# Side-chain swaps in a nanobody against a lipoyl-binding domain

The target is a bacterial lipoyl-binding domain-containing protein: MFVDVTVPQFAEGATRIKLNRWLCAVGDQVAEAQEIAEATTDKIAVSIEAPAAGRLAEILIEPGEAVSVGQAIGRIETT

The starting nanobody is: QVQLQESGGGLVQAGGSLRLSCAASGSRSFFGLRGWYRQAPGKQRELVAHSGFIDPPEYADSVKGRFTISRDNAKNTVYLQMNSLKPEDTAVYYCNAARLRIIYGIEEYWGQGTQVTVSS

Structure prediction before any mutation:
Amino acid sequence: MFVDVTVPQFAEGATRIKLNRWLCAVGDQVAEAQEIAEATTDKIAVSIEAPAAGRLAEILIEPGEAVSVGQAIGRIETT
Amino acid sequence: QVQLQESGGGLVQAGGSLRLSCAASGSRSFFGLRGWYRQAPGKQRELVAHSGFIDPPEYADSVKGRFTISRDNAKNTVYLQMNSLKPEDTAVYYCNAARLRIIYGIEEYWGQGTQVTVSS
């Protein structure tokens, strides 16, 4: 079963978001709520956290690319 | 954890220049450096400059045209170039970083500060 890693919602009006870095690689085990990627809005750095425990199965967005709130940027394979 | 270390403060004559540095270190690859605040004795801490991540830098009105913030992401460092210094710029200058956690809200980090003293 797969769960999407999505860009989280935060304060209204922040619409420009860039992915800065992945903190994990494909194949890594992650815990629920583990910080696995970092993004930047126009105002603040944002931690992107794993929605579930599992294995990071896919990376969909490369560092430096723009992303939107709710956009899938990776996938976790859950057990 | 994130640790912030300011440097470059000191004593300078009015009209002089200083360059402050703030280096971030810790277990993270991205540290959320934002900019600089200052606090003079008996006064509240005030914003000096925010670097911004996408938008242009923001400056306090009292320092516009004299101070320039820049960043070097490869070194996890922000700089504050302070020109045409005045005695009223005398303060402890603090580096600031912040990041948003969904569950925990905003996490802020502060350096210990570096003293800037501008004599007339």

The site includes a target strand from Ala45 to Glu49, the preceding loop from Thr41 to Ile44, and nearby residues such as Phe10, Arg16 and Glu35. Numbering is sequential along each chain, rather than by an antibody scheme.

All structures and binding effects here are computed predictions, not measurements. Each variant is compared with the working design, the best so far. Swaps are always in the nanobody, and target residues are marked as such.

## CDR3 and the target strand

Q: What does I106V do in CDR3?

A: The modelled interface holds level. Ile106 rests against target Ile44, but the valine variant's placement is uncertain, so contacts cannot explain the tie. Isoleucine stays.

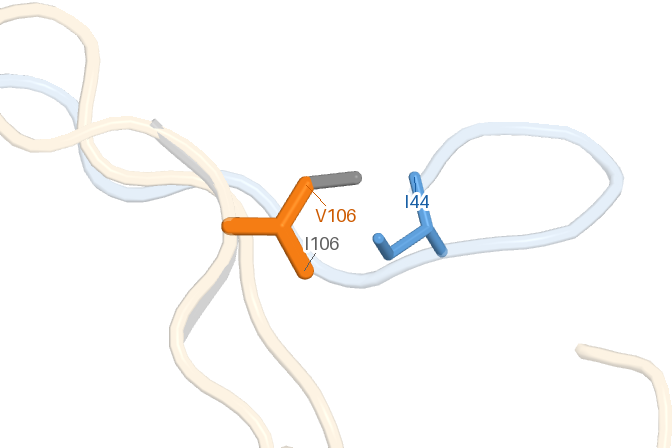
I106V beside target Ile44, with the old side chain gray, the new one orange and target residues blue. Each close-up shows one of several predicted models, with close polar atoms joined by dashes; a bond that most other predictions lack is treated as absent in the text.

Q: How does L100G fare in the same loop?

A: It underperforms in silico. Leu100 packs against target Phe10 and Val46 and forms backbone hydrogen bonds with target Ala45 and Ser47. The variant has no reliable pose, perhaps because glycine removes the packing and loosens the backbone.

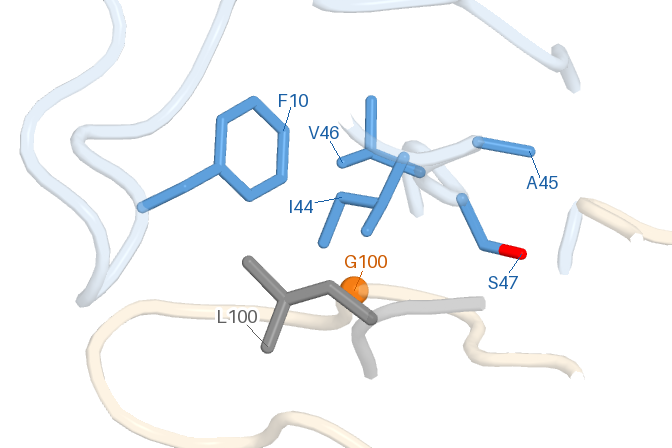
L100G with target Phe10 and Ile44 to Ser47.

Q: What about R99P and L100K together?

A: The pair is predicted to be harmful, and its docking is unresolved. Proline cannot keep Arg99's salt bridge to target Glu35, while lysine brings charge to Leu100's nonpolar contact. Either could be responsible.

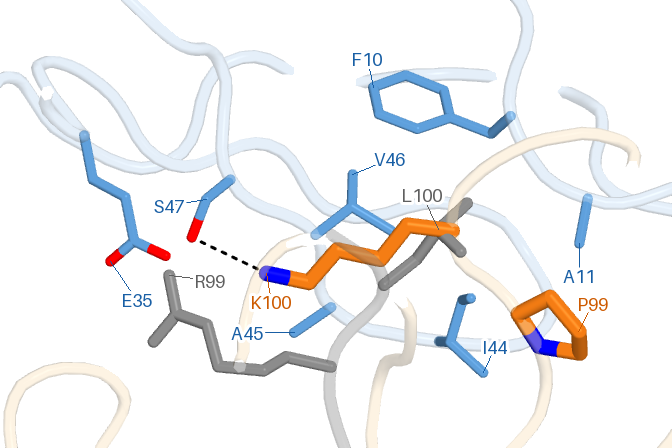
R99P and L100K with target Phe10, Glu35 and Ile44 to Ser47.

Q: What happens with I102R, further along CDR3?

A: It is predicted to be harmless, without displacing the working design. Arginine packs against target Pro8 just as isoleucine does, plausibly using its hydrocarbon stem.

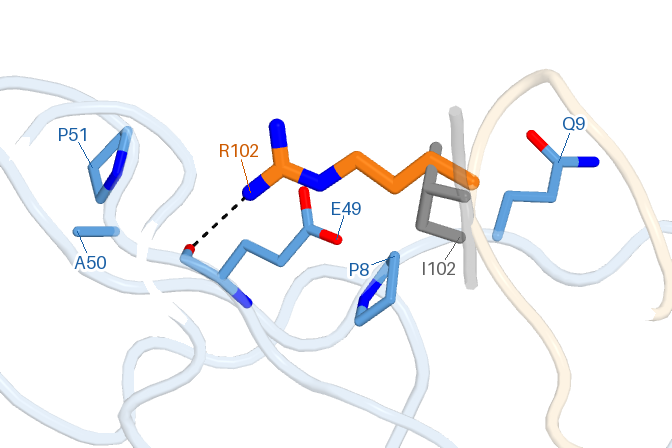
I102R near target Pro8, Gln9 and Glu49.

Q: How does R99K compare?

A: It ties in silico and is not kept. Lysine preserves the salt bridge to target Glu35 and contact with target Ala45, adding target Val46 and Ser47. Either long, positive side chain seems to serve.

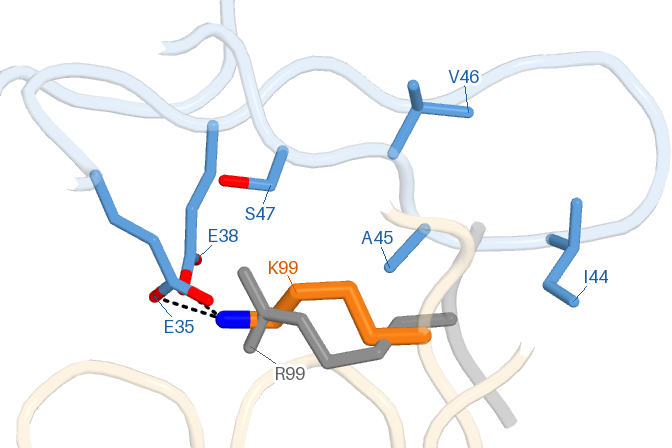
R99K with target Glu35 and Ala45 to Ser47.

Q: What follows from L100P?

A: The modelled interface deteriorates, leaving no dependable pose. Proline lacks a backbone NH, so it probably disrupts Leu100's pairing with target Ala45 and Ser47.

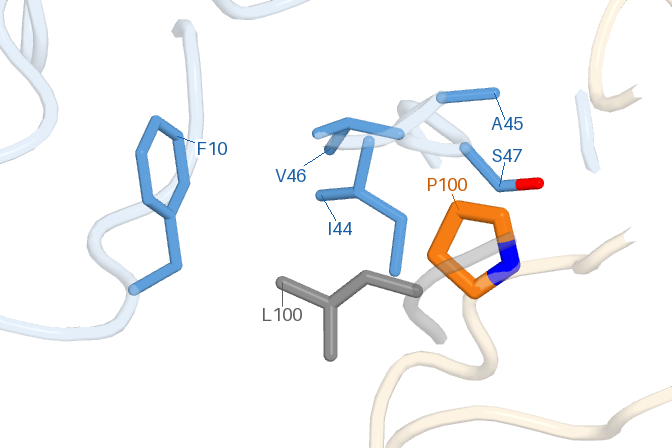
L100P laid onto the earlier pose, with target Phe10, Ala45 and Ser47.

## CDR1 and CDR2 on the neighbouring surface

Q: What does F30L do in CDR1?

A: The prediction is essentially unchanged, and Phe30 stays. Leucine keeps contact with target Glu38 but trades target Ala45 for target Asn20 and Arg21. Nanobody Arg28 also loses its salt bridge to target Glu35, so gains and losses may cancel.

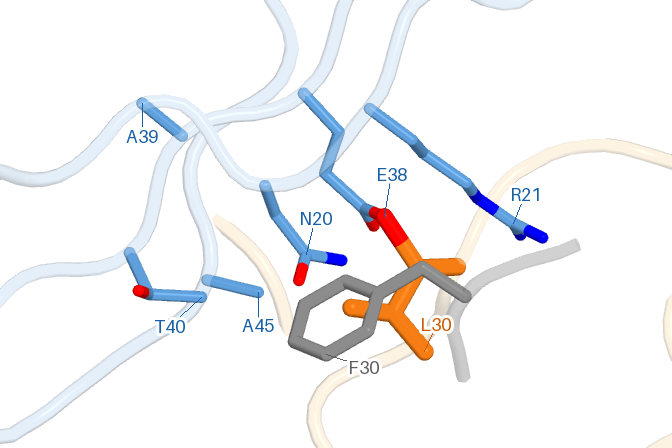
F30L with target Asn20, Arg21, Glu38 and Ala45.

Q: And F53W in CDR2?

A: It performs comparably in silico and is set aside. Phe53 lies against target Thr40, Lys43 and Ile44; where the larger ring would sit is unclear because the pose is uncertain.

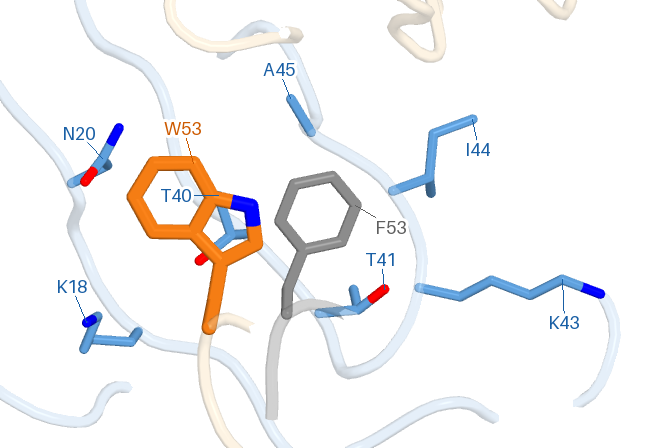
F53W with target Thr40, Lys43 and Ile44.

## The base of CDR3

Q: What is the effect of R99G?

A: The variant underperforms in silico and cannot be placed reliably. Glycine gives up the side chain that reaches target Glu35 and Ala45. Since lysine is tolerated, lost charge, lost packing or added flexibility could each matter.

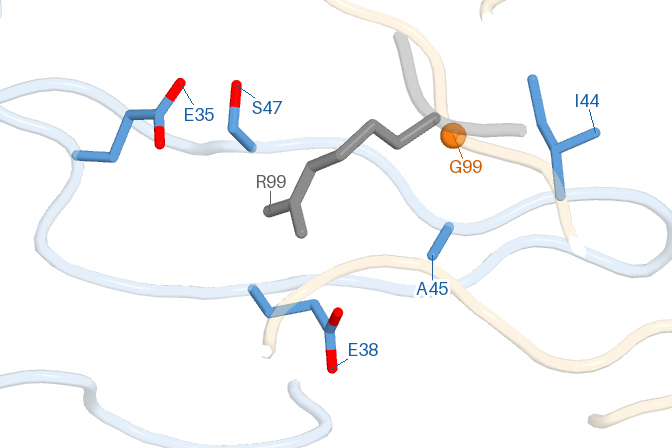
R99G with target Glu35, Ala45 and Ser47.

Q: How does A98W fare?

A: It is predicted to be harmful. Ala98 only grazes target Ile44 and Ala45, and the variant finds no clear pose. Tryptophan may crowd CDR3's approach to the strand.

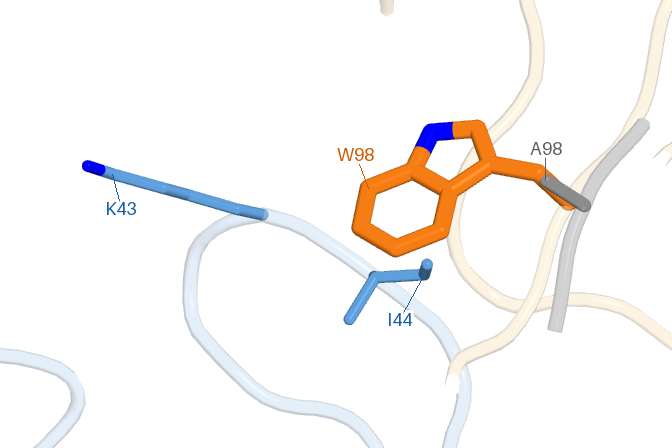
A98W laid onto the earlier pose, with target Lys43 and Ile44.

Q: What about A98F?

A: The modelled interface deteriorates, again with uncertain docking. Two aromatic replacements now suggest that alanine's light contact with target Ile44 and Ala45 does not signal room to fill.

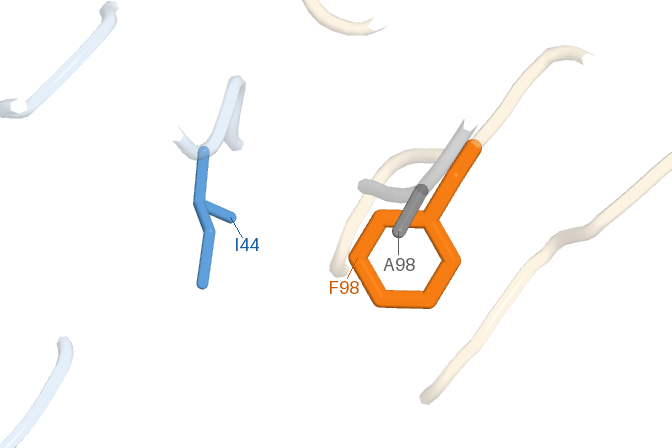
A98F beside target Ile44.

## CDR2 and CDR3 along the loop and strand

Q: What happens when F53L in CDR2 accompanies I103L in CDR3?

A: The modelled interface improves greatly, and this becomes the working design. Leu53 keeps target Ile44, trading target Thr40 and Lys43 for target Ala45. Where Ile103 only brushes target Ala33 and Glu49, Leu103 packs against both and hydrogen-bonds to the glutamate through its backbone.

Nanobody Ile102 gains packing with target Val46 and Ile48 and a backbone bond with target Ser47, although nanobody Leu100 leaves target Val46. Longer strand pairing may explain the gain, but this variant cannot credit either swap alone.

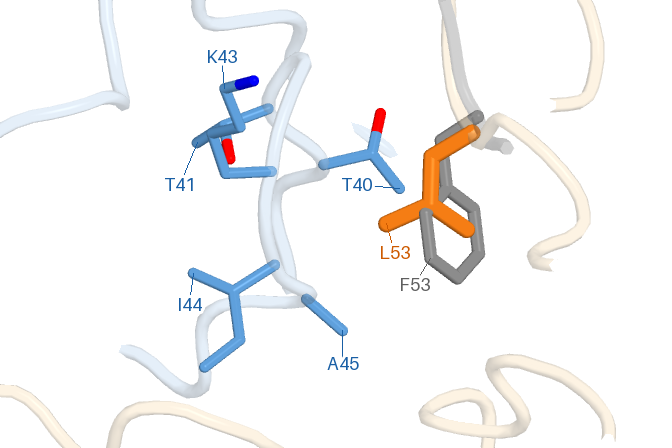
F53L with target Thr40, Lys43, Ile44 and Ala45.

Q: How does L53A then compare?

A: It underperforms in silico. Leucine's packing against target Ile44 and Ala45 disappears, and alanine makes no lasting contact, presumably because it is too short.

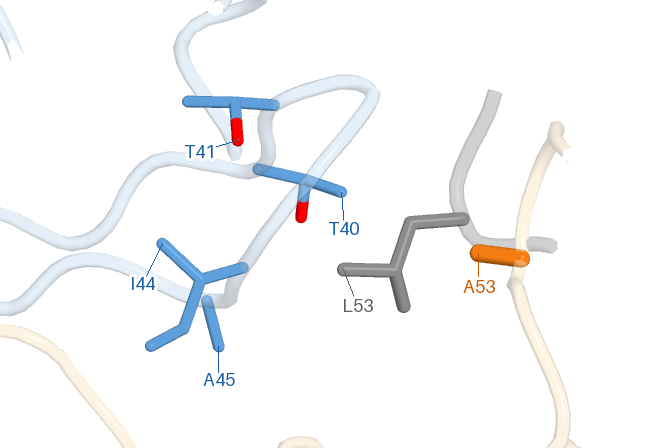
L53A with target Thr40, Ile44 and Ala45.

Q: What does L100I do?

A: It is predicted to be neutral, so leucine remains. Both residues pack against target Phe10 and Ile44 and pair with the backbone of target Ala45 and Ser47. Unlike glycine and proline, isoleucine offers similar bulk together with a backbone NH, which likely explains the tolerance.

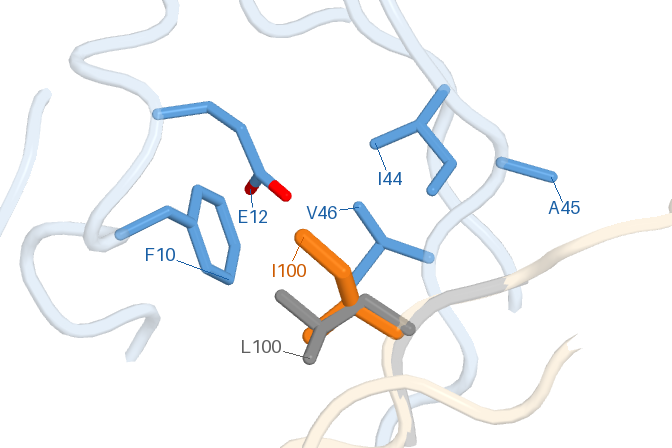
L100I with target Phe10, Ile44 and Ala45.

Q: What is the effect of R101F in CDR3?

A: The swap is predicted to be helpful and is carried forward. Arginine's salt bridge to target Glu49 gives way to ring packing against target Ser47 and Glu49. An exposed salt bridge can be worth little, as water competes for both charges.

Elsewhere, nanobody Arg28 gains bonds to target Glu38 and Ser47, and nanobody Ser29 to target Asn20, while CDR2 loses some packing. The benefit may therefore extend beyond the ring itself.

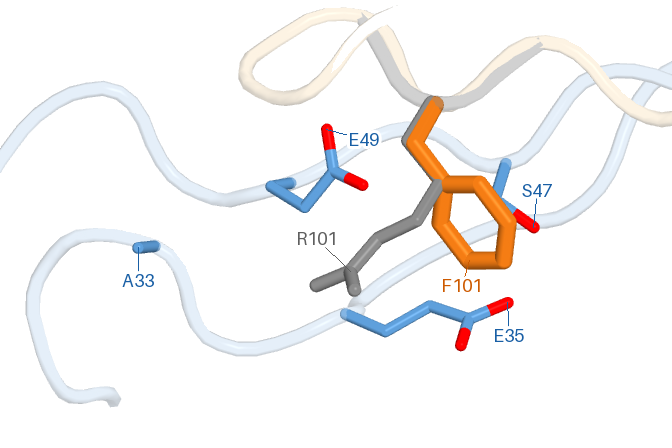
R101F with target Glu35, Ser47 and Glu49.

## CDR2 and the target's Asp42 loop

Q: How does E58D fare in CDR2?

A: The modelled interface deteriorates sharply. Glu58 only skims target Lys43, and the shorter aspartate holds no steady contact. Nanobody Arg28 and Ser29 lose their new bonds as packing shifts elsewhere. Reach toward the lysine may matter, though so faint a contact hardly explains the size of the drop.

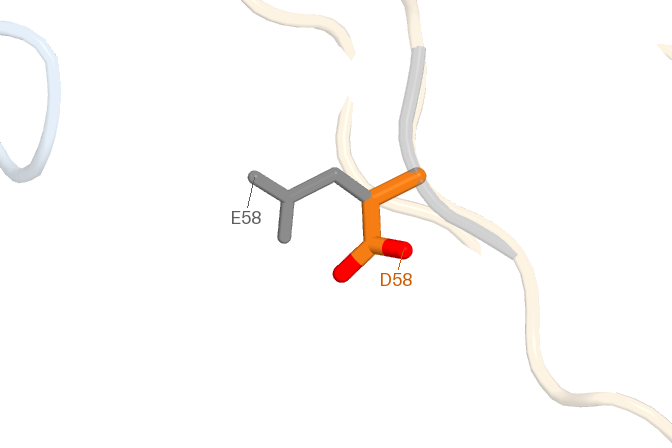
E58D with the old binder laid onto the new pose, and no target residue near enough to draw.

Q: What does I54W do?

A: It outperforms the working design in silico and replaces it. Tryptophan retains isoleucine's contacts with target Arg16 and Asp42, including a backbone hydrogen bond, and adds target Lys18, Thr40 and Thr41. Its broad ring plausibly suits the hydrocarbon parts of these polar residues. Nanobody Arg34 and His50 also gain contact with target Lys43, although two hydrogen bonds elsewhere are lost.

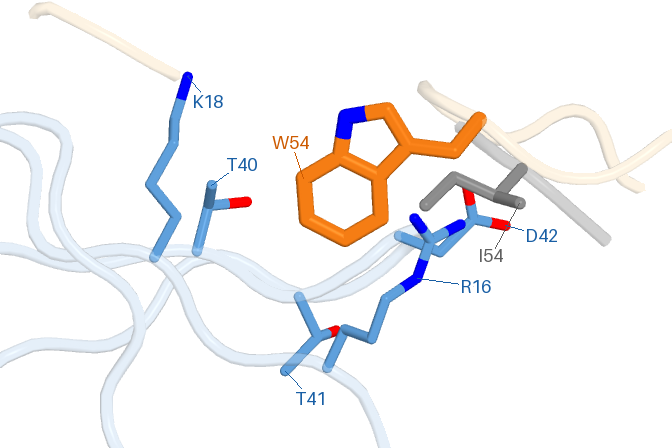
I54W with target Arg16, Lys18, Thr40, Thr41 and Asp42.

Q: What happens with L53F, restoring the original residue?

A: The reversal is predicted to be harmful, so leucine stays. Leu53 now packs against target Thr40 and Asp42. Phenylalanine keeps the hydrogen bonds and packing with the aspartate but loses the threonine, and nanobody His50 leaves target Lys43. Leucine's shape appears to fit better in this background.

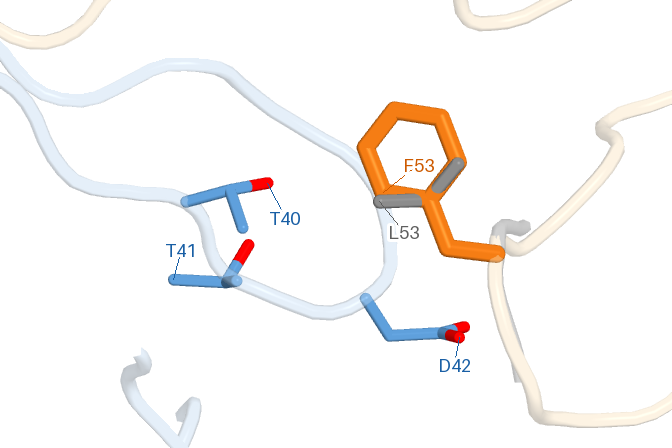
L53F with target Thr40, Thr41 and Asp42.

## What this target wants

The best design carries F53L, I54W, R101F and I103L. It far outperforms the start in silico, and its interface is confidently predicted.

Its sequence is: QVQLQESGGGLVQAGGSLRLSCAASGSRSFFGLRGWYRQAPGKQRELVAHSGLWDPPEYADSVKGRFTISRDNAKNTVYLQMNSLKPEDTAVYYCNAARLFILYGIEEYWGQGTQVTVSS

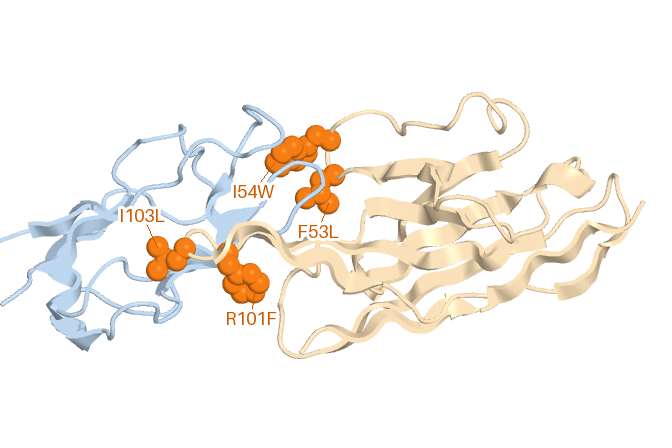
The final complex, with the target pale blue, the nanobody pale orange and side chains that differ from the start as orange spheres.

The predictions favor CDR3 lying along the target strand, with nanobody residues 98, 100 and 102 pairing with the backbone of target Ala45 and Ser47. They prefer a small residue at 98, arginine or lysine at 99, leucine or isoleucine at 100, and phenylalanine over arginine at 101. Leu103 fits against target Ala33 and Glu49, though it is never tested alone.

In CDR2, they favor medium-sized leucine at 53, broad tryptophan at 54, and glutamate at 58, which ends up salt-bridged to target Lys43. Nanobody Arg28 pairs with target Glu35 and Glu38, and nanobody Asp55 with target Arg16, but neither is varied.

The predictions argue against aromatic bulk at 98, glycine at 99 or 100, proline at 100, alanine or a return to phenylalanine at 53, and especially aspartate at 58.